# Designing a minibinder against bacterial lumazine synthase

The starting design is an 80-residue minibinder that lays two helices against its target, bacterial 6,7-dimethyl-8-ribityllumazine synthase. All structures and binding effects here are computed estimates, with no experiment behind them.

Target sequence: MTKVIEGDFSANTAKFTLVVGRFNSAIVDNLCAGAIDTLRRQGVPEANITVVRVPGAYEMPLAAQRVAAKGGTDAIIALGAVIRGGTPHFDFVAGECSSGLARVSLDHDIPIAFGVLTTDTIEQAVERSGTKAGNKGADVAMTALEMVSLLRNIG

Starting binder: SPDIRQVIYDFLNDLYTDFRSFLRFARDFFRALRDQLRRGDPGSEEGRNTIRIFFAVIRVFIRDFFDDVDDFLDRLAALL

Here is the predicted structure of the unmutated complex.
Amino acid sequence: MTKVIEGDFSANTAKFTLVVGRFNSAIVDNLCAGAIDTLRRQGVPEANITVVRVPGAYEMPLAAQRVAAKGGTDAIIALGAVIRGGTPHFDFVAGECSSGLARVSLDHDIPIAFGVLTTDTIEQAVERSGTKAGNKGADVAMTALEMVSLLRNIG
Amino acid sequence: SPDIRQVIYDFLNDLYTDFRSFLRFARDFFRALRDQLRRGDPGSEEGRNTIRIFFAVIRVFIRDFFDDVDDFLDRLAALL
């Protein structure tokens, strides 16, 4: 019989740090609220949730690195919005954020759930941040819970 | 019938969800605008971006509202 190792959502004693961009705060704040609400509904105490505000997506990898290196956090949830402005700068900011967070995650052996919206239009970002189409912040909070549990089960 | 009653209930719940979402974004818009007034000029690029976001919120709300109406009418038609 094939052994299957899975996570669940019961890692509610874990500590989470949300790295939250200030840019596009009218969208990103609703992502953050969705993530916190989801963690709280899964039983994570408010005392186990820390929010670190950064100017934007480009600054997230360094902040995440400092959080991971300091210890005391079981998972990082990155929350932001990068909306295409018709220039190639969008691709560089989104790419640097994504690859930098992936490096931090692997270098420090810590799950980082990627809740940075990267969209072509403002409407697309609004749609994913707390409408009937869902809340990406809530989705990645569930991912962070599952990953903490999974890594513990792997050992 | 119970089926029609459920269709109506689901529609009203969908509308409620749309309005609550809009109100949350409206709150976030006014908070962002207030914070920008404390720091400077709402006519700045940051302020204009915040306003563009709120217009997008209005457009998304209108689309979601009419999607809910379409779903409601489709479900009623399916019961006939």

On the binder's first helix, Phe25 rests against target Asn30, Val126 and Ser129, and Arg31 pairs with target Asp29. The second helix sets Ile53, Ala56, Val57 and Val60 on a surface that includes target Ala26, Ile27, Ile122 and Val126. Charged side chains along it pair with target Glu123, Glu127 and Lys132.

Every mutation is in the binder, and each candidate is built from the running best and compared with it.

## The helix faces and their edges

Arg31Glu/Val57Gly/Val60Leu should bind better than the starting design: agree or disagree? Disagree; it is predicted to bind far worse. No reliable bound arrangement emerges, so the new contacts are unknown. Plausibly, Glu31 repels target Asp29, while glycine weakens the helix and removes the side chain that covered target Val126.

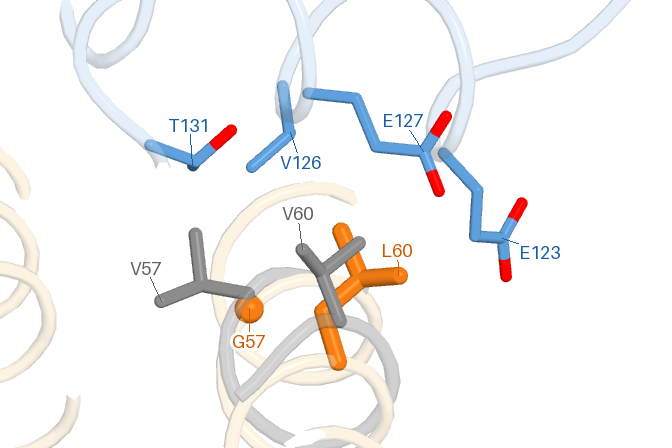
Val60Leu and Val57Gly near target Glu123, Val126, Glu127 and Thr131, with old side chains gray, new ones orange and target residues blue. These views use one predicted model apiece and draw its polar contacts as dashes; the discussion ignores those that don't recur across predictions.

Is Ser21Ala/Asp28Ala expected to bind worse? No, better, and it becomes the running best. Position 21 gives up a hydrogen bond to the target's Gly130 backbone, Ala28 keeps the contact with target Ala26, and binder Phe25 now reaches target Thr131. Removing an acid near target Asp29 may help, as may alanine's preference for helices.

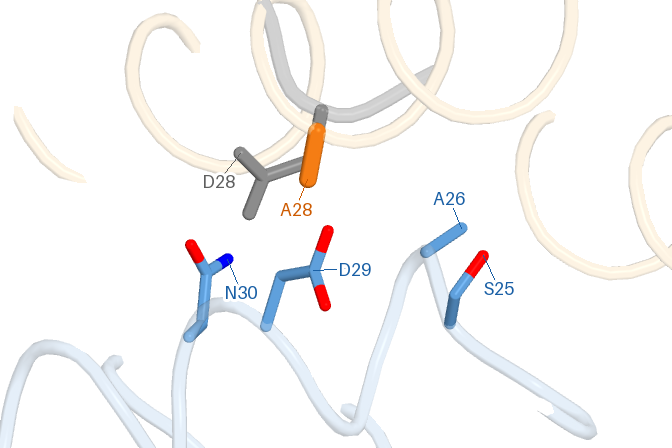
Asp28Ala beside target Ser25, Ala26, Asp29 and Asn30.

Briefly, what does Arg24Glu/Phe25Arg/Ala28Gly do to predicted binding? It impairs it greatly. Glu24 loses the hydrogen bond to target Gly130, Arg25 retains only target Val126 from the ring's broad footprint, and Gly28 hardly reaches target Ala26. The first helix probably loses too much of its hold.

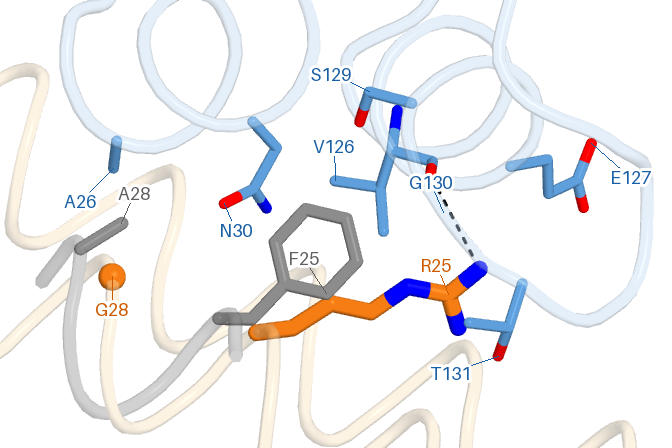
Phe25Arg and Ala28Gly near target Ala26, Asn30 and Val126.

Ala32Lys/Asn49Ser should beat the running best: agree or disagree? Disagree; modelled binding is far worse. Lys32 gains a hydrogen bond to target Ser25, but the shorter Ser49 loses one to target Asn24. Binder Phe25 and Ala28 also shed contacts, suggesting a disturbed fit.

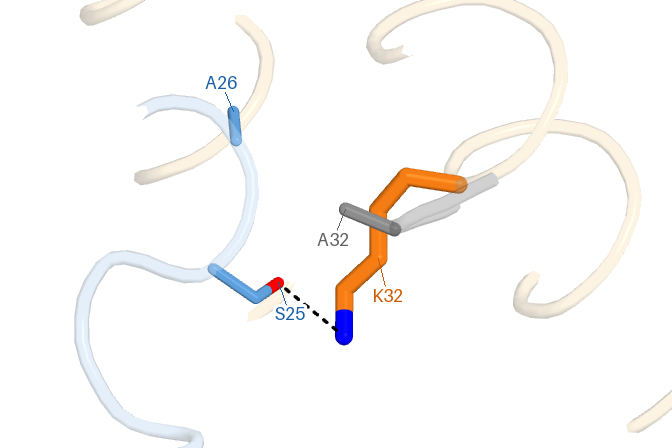
Ala32Lys beside target Ser25 and Ala26.

Is Ala28Tyr/Asn49Tyr predicted to bind worse? No, about equally, so it is not kept. Tyr28 extends from target Ala26 to Asp29 and Asn30. Tyr49 preserves the hydrogen bond to target Asn24 and reaches Phe23 and Gly86. These edges seem to have room for rings without rewarding them.

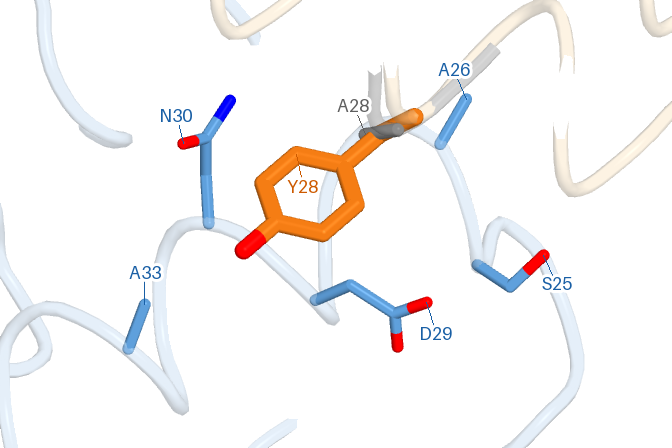
Ala28Tyr near target Ala26, Asp29 and Asn30.

## Around the target's Val126 and the adjoining loop

In short, how does Val57Ile/Asp67Glu affect computed binding? Hardly at all, and the running best stands. Isoleucine covers target Val126 much as valine does. The longer Glu67 forms a salt bridge with target Lys132, perhaps worth little because water competes for such pairs.

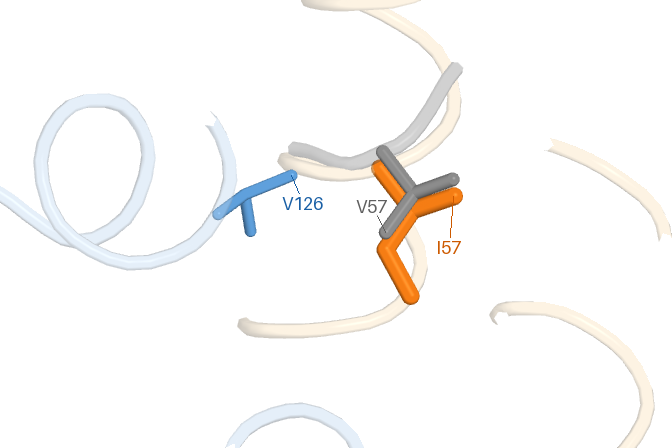
Val57Ile against target Val126.

Ala21Asn/Asp41Pro/Asp64Leu should improve on the running best: agree or disagree? Agree; it is predicted to bind better and is carried forward. Asn21 settles against target Gly130, where alanine only grazed it. Leu64 trades aspartate's contacts with target Lys132 for packing on Thr131, which binder Phe61 now joins, while binder Thr17 meets target Lys132. Pro41 lies in a binder loop with no lasting target contact. A closer, more nonpolar fit around the target's loop may explain the gain, though no mutation earns sole credit.

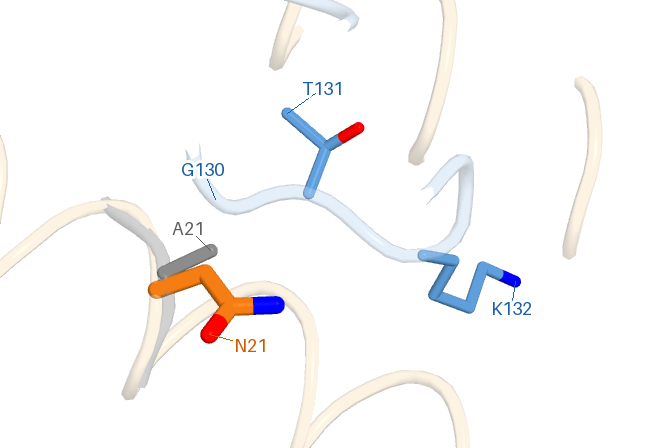
Ala21Asn beside target Gly130, Thr131 and Lys132.

Will Ala56Asn/Val60His bind worse in the model? Yes, far worse. His60 keeps valine's partners and adds a hydrogen bond to target Glu123, but Asn56 loses alanine's contact with that residue. Binder Ile53 and Leu64 also lose packing, so the larger, polar side chains may unseat the helix.

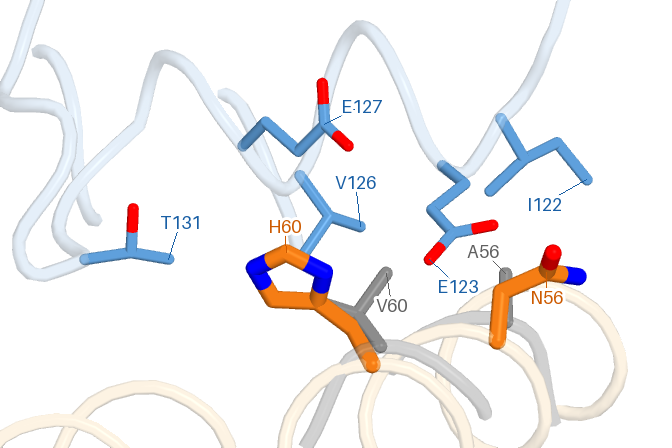
Val60His and Ala56Asn near target Ile122, Glu123, Val126 and Glu127.

Briefly, what is the predicted effect of Leu23Ala/Phe25His? Essentially none, and it is set aside. Binder position 23 has no stable target contact either way. His25 still lies on target Val126 and Ser129 and hydrogen-bonds to Asn30 and the Gly130 backbone. Its flat, polar ring apparently suits this partly polar site about as well as phenylalanine.

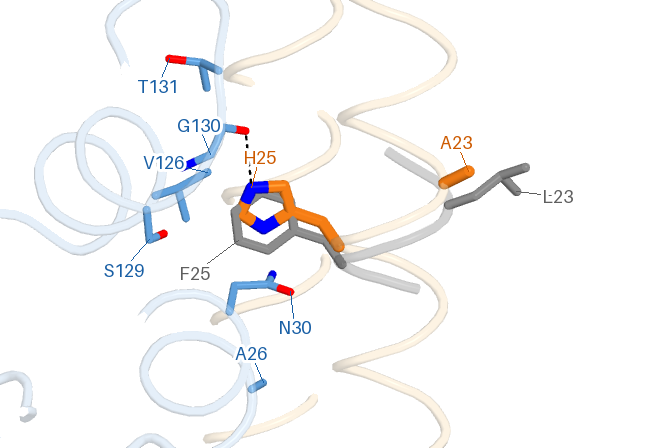
Phe25His and Leu23Ala, with target Asn30, Val126, Ser129 and Gly130.

## Along the target's Ala26 and Ile122 helices

Asp18Tyr/Ile53Met/Leu64Met should be the better binder: agree or disagree? Disagree; the prediction is far worse. Tyr18 loses a faint contact with target Lys132, while Met64 adds that residue to its packing. Met53 lets go of target Ala26, and binder Phe25 of target Asn30. Flexible methionine may fill these sites less snugly than branched side chains.

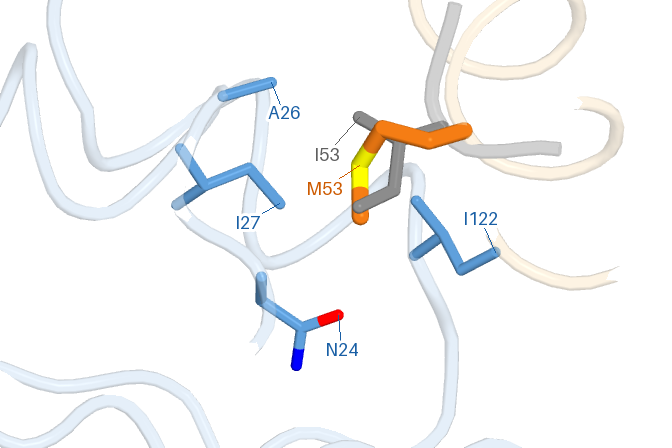
Ile53Met among target Asn24, Ala26, Ile27 and Ile122.

Is Asp18Phe/Asn21Gln/Arg31Lys expected to bind worse? No, about equally, and the running best stays. Phe18 finds no steady partner, and Gln21 extends from target Gly130 to Thr131. Lys31 keeps the salt bridge to target Asp29, though it also nears the target's positive Arg53. The swaps at 21 and 31 largely preserve the original chemistry.

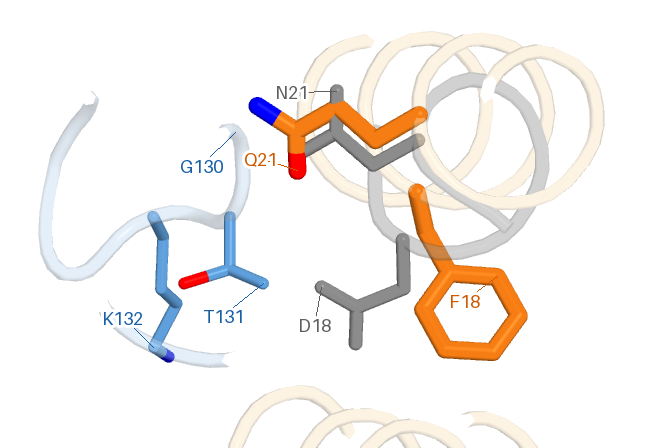
Asn21Gln and Asp18Phe, with target Gly130, Thr131 and Lys132.

In brief, what does Phe25Leu/Ala28Phe do to modelled binding? It impairs it severely. Leu25 touches only target Asn30, giving up Val126, Ser129 and Gly130. Phe28 leaves target Ala26 for Asp29, Asn30 and Ala33. Since a ring at 28 is tolerated in an earlier candidate, the loss at 25 is the likelier cause.

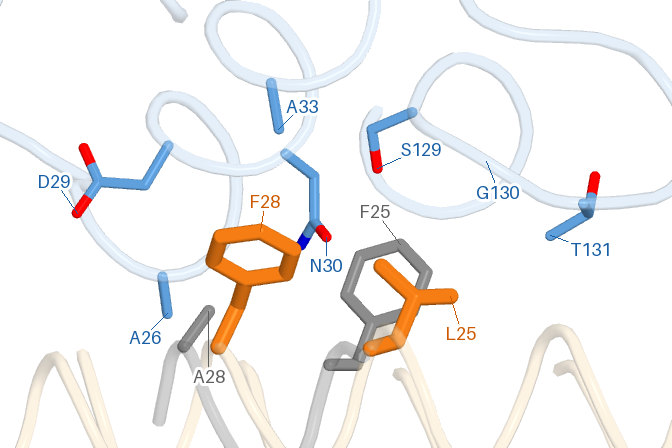
Phe25Leu and Ala28Phe near target Ala26, Asp29, Asn30 and Ala33.

Arg31Leu/Ala56Ser should outdo the running best: agree or disagree? Disagree; predicted binding is about equal, and it is not adopted. Leu31 forfeits the salt bridge to target Asp29. Ser56 stays against target Ile122 and Glu123 and hydrogen-bonds to the latter. Either the bridge matters little or the small serine makes up for it.

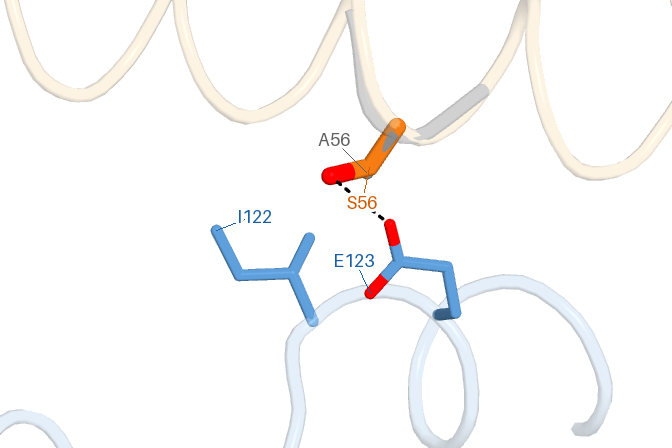
Ala56Ser beside target Ile122 and Glu123.

Is Phe25Glu/Phe61Leu/Asp68Ser predicted to bind worse? Yes, far worse, with no trustworthy placement on the target. It removes the ring on target Val126, the ring on target Thr131 and a salt bridge to target Lys132. A charge beside the nonpolar valine is probably costly, but the effects cannot be separated.

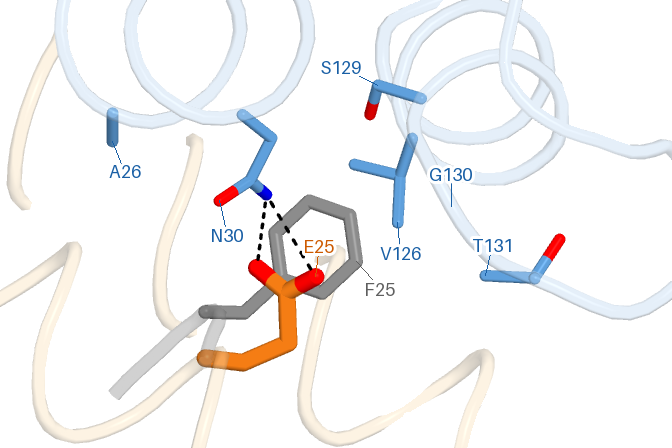
Phe25Glu, with target Asn30, Val126, Ser129 and Gly130.

Briefly, how does Arg39Lys/Ala56Lys/Leu64Met affect expected binding? It impairs it. Lys39 remains near the like-charged target Arg22 but no longer packs against it, and Met64 keeps target Thr131. Lys56 forms a salt bridge with target Glu123 as binder Arg59 loses its own. The long lysine may merely swap one pairing for another while shifting binder Ile53 off target Ala26.

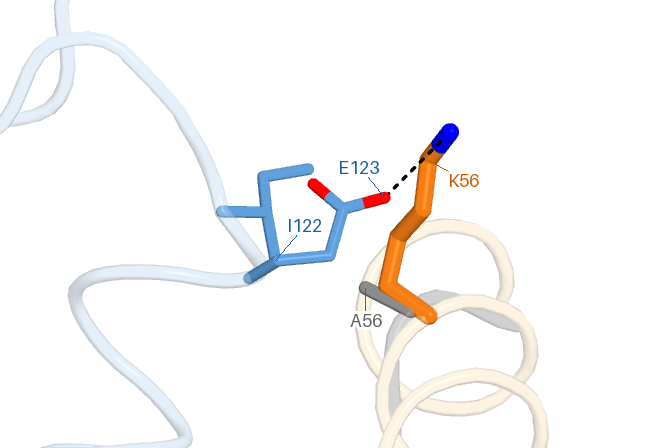
Ala56Lys beside target Ile122 and Glu123.

## Where the binder's helices meet the target's Asn30 and Val126

Phe25Leu/Val60Thr should bind more tightly than the running best: agree or disagree? Disagree; it is computed to bind far worse. Leu25 again holds only target Asn30. Thr60 keeps target Val126 but loses Glu123 and Glu127, despite having much the same shape as valine. Thinner packing from both helices probably accounts for the drop.

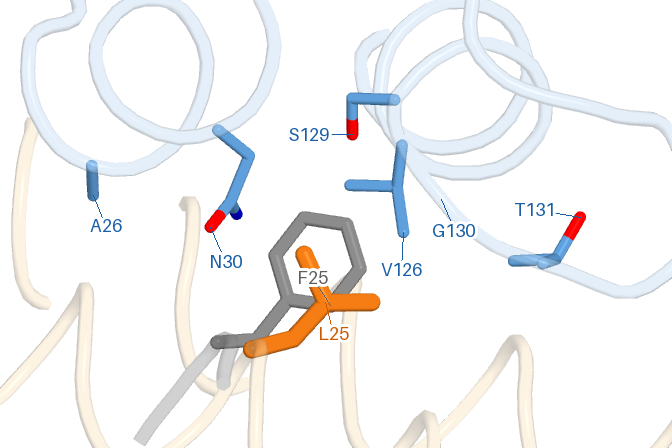
Phe25Leu near target Asn30, Val126, Ser129 and Gly130.

Is Arg24Gln/Phe25Ala/Val57Asp expected to bind worse? Yes, much worse. Gln24 loses only a marginal contact with target Asn30, but Ala25 loses everything the ring held. Asp57 still touches target Val126, placing a charge against a nonpolar side chain, which is likely unfavorable.

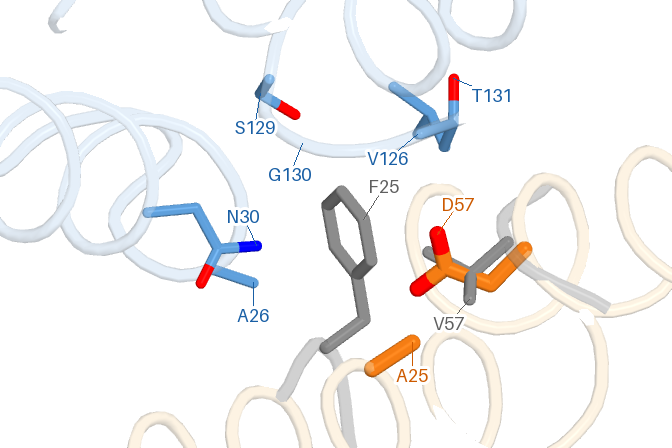
Phe25Ala and Val57Asp near target Asn30, Val126 and Gly130.

In short, what is the predicted effect of Ala28Asn/Ala78Arg? Little or none, so it is left behind. Asn28 keeps its packing on target Ala26 and adds hydrogen bonds to that residue's backbone and to target Asn30. Position 78 stays clear of the target. Packing lost by binder Thr17, Phe25 and Ile53 may offset the new bonds.

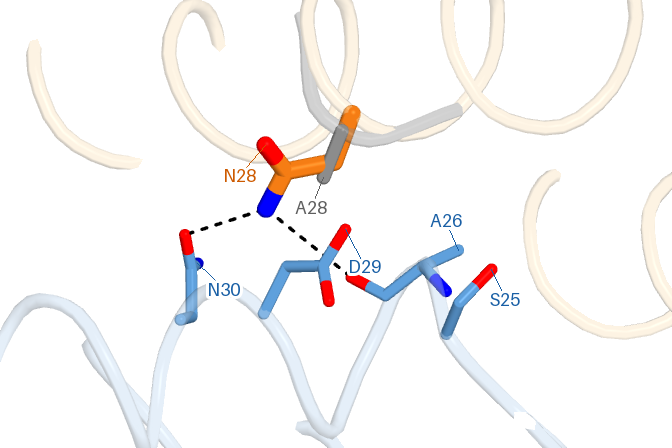
Ala28Asn beside target Ala26, Asp29 and Asn30.

Phe25Tyr/Val60Asn/Arg63His should surpass the running best: agree or disagree? Disagree; it is predicted to bind far worse. Tyr25 hydrogen-bonds to target Ser129 and the Val126 backbone but stops packing on Val126 and Gly130. Asn60 retains only target Val126, and His63 loses the salt bridge to target Glu127. The new polar bonds apparently cannot repay these losses.

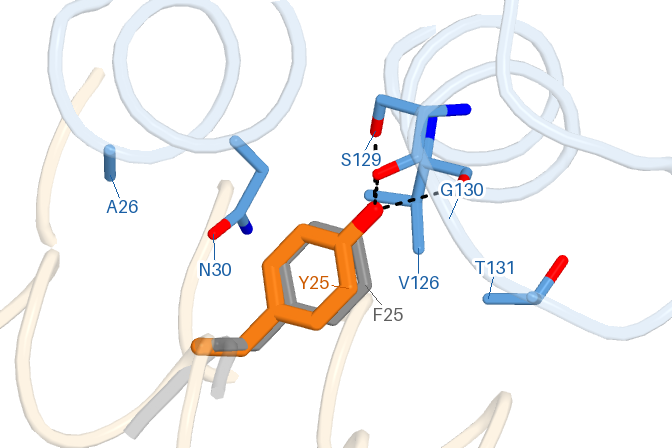
Phe25Tyr near target Asn30, Val126, Ser129 and Gly130.

## The whole interface

The best design overall is the Ala21Asn/Asp41Pro/Asp64Leu candidate, which differs from the start by Ser21Asn/Asp28Ala/Asp41Pro/Asp64Leu. It is predicted to bind far better than the starting design, with a confidently modelled interface.

Final binder: SPDIRQVIYDFLNDLYTDFRNFLRFARAFFRALRDQLRRGPPGSEEGRNTIRIFFAVIRVFIRLFFDDVDDFLDRLAALL

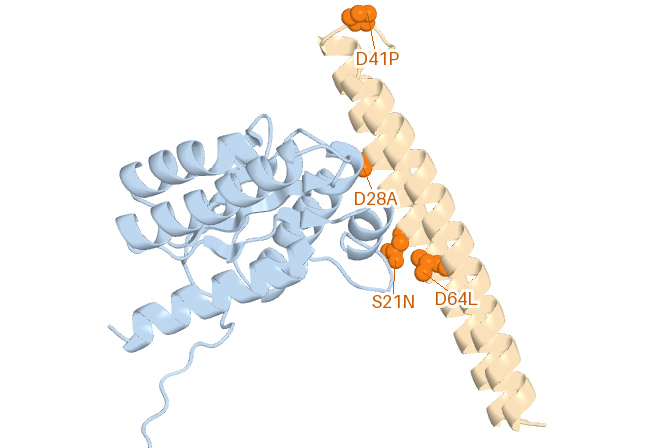
The final complex, with the target pale blue, the binder pale orange and side chains that differ from the start as orange spheres.

What does this target want from a binder? Every candidate combines mutations, so each preference is an inference. The predictions favor a close-fitting core at binder positions 25, 53, 56, 57 and 60. That means phenylalanine or histidine at 25, isoleucine at 53, a small alanine or serine at 56, valine or isoleucine at 57, and valine at 60, where every replacement appears in a much poorer candidate.

Around that core, they favor Asn21 or Gln21 against target Gly130, and Phe61 and Leu64 against target Thr131. Position 28 accepts uncharged alanine, asparagine or tyrosine, and position 49 seems to want a side chain that can hydrogen-bond to target Asn24. Binder Arg59, Arg63 and Asp68 complement target Glu123, Glu127 and Lys132.

The predictions argue against removing the ring at 25, putting glycine or a charge at 57, crowding 56, and trading core packing for extra hydrogen bonds or salt bridges.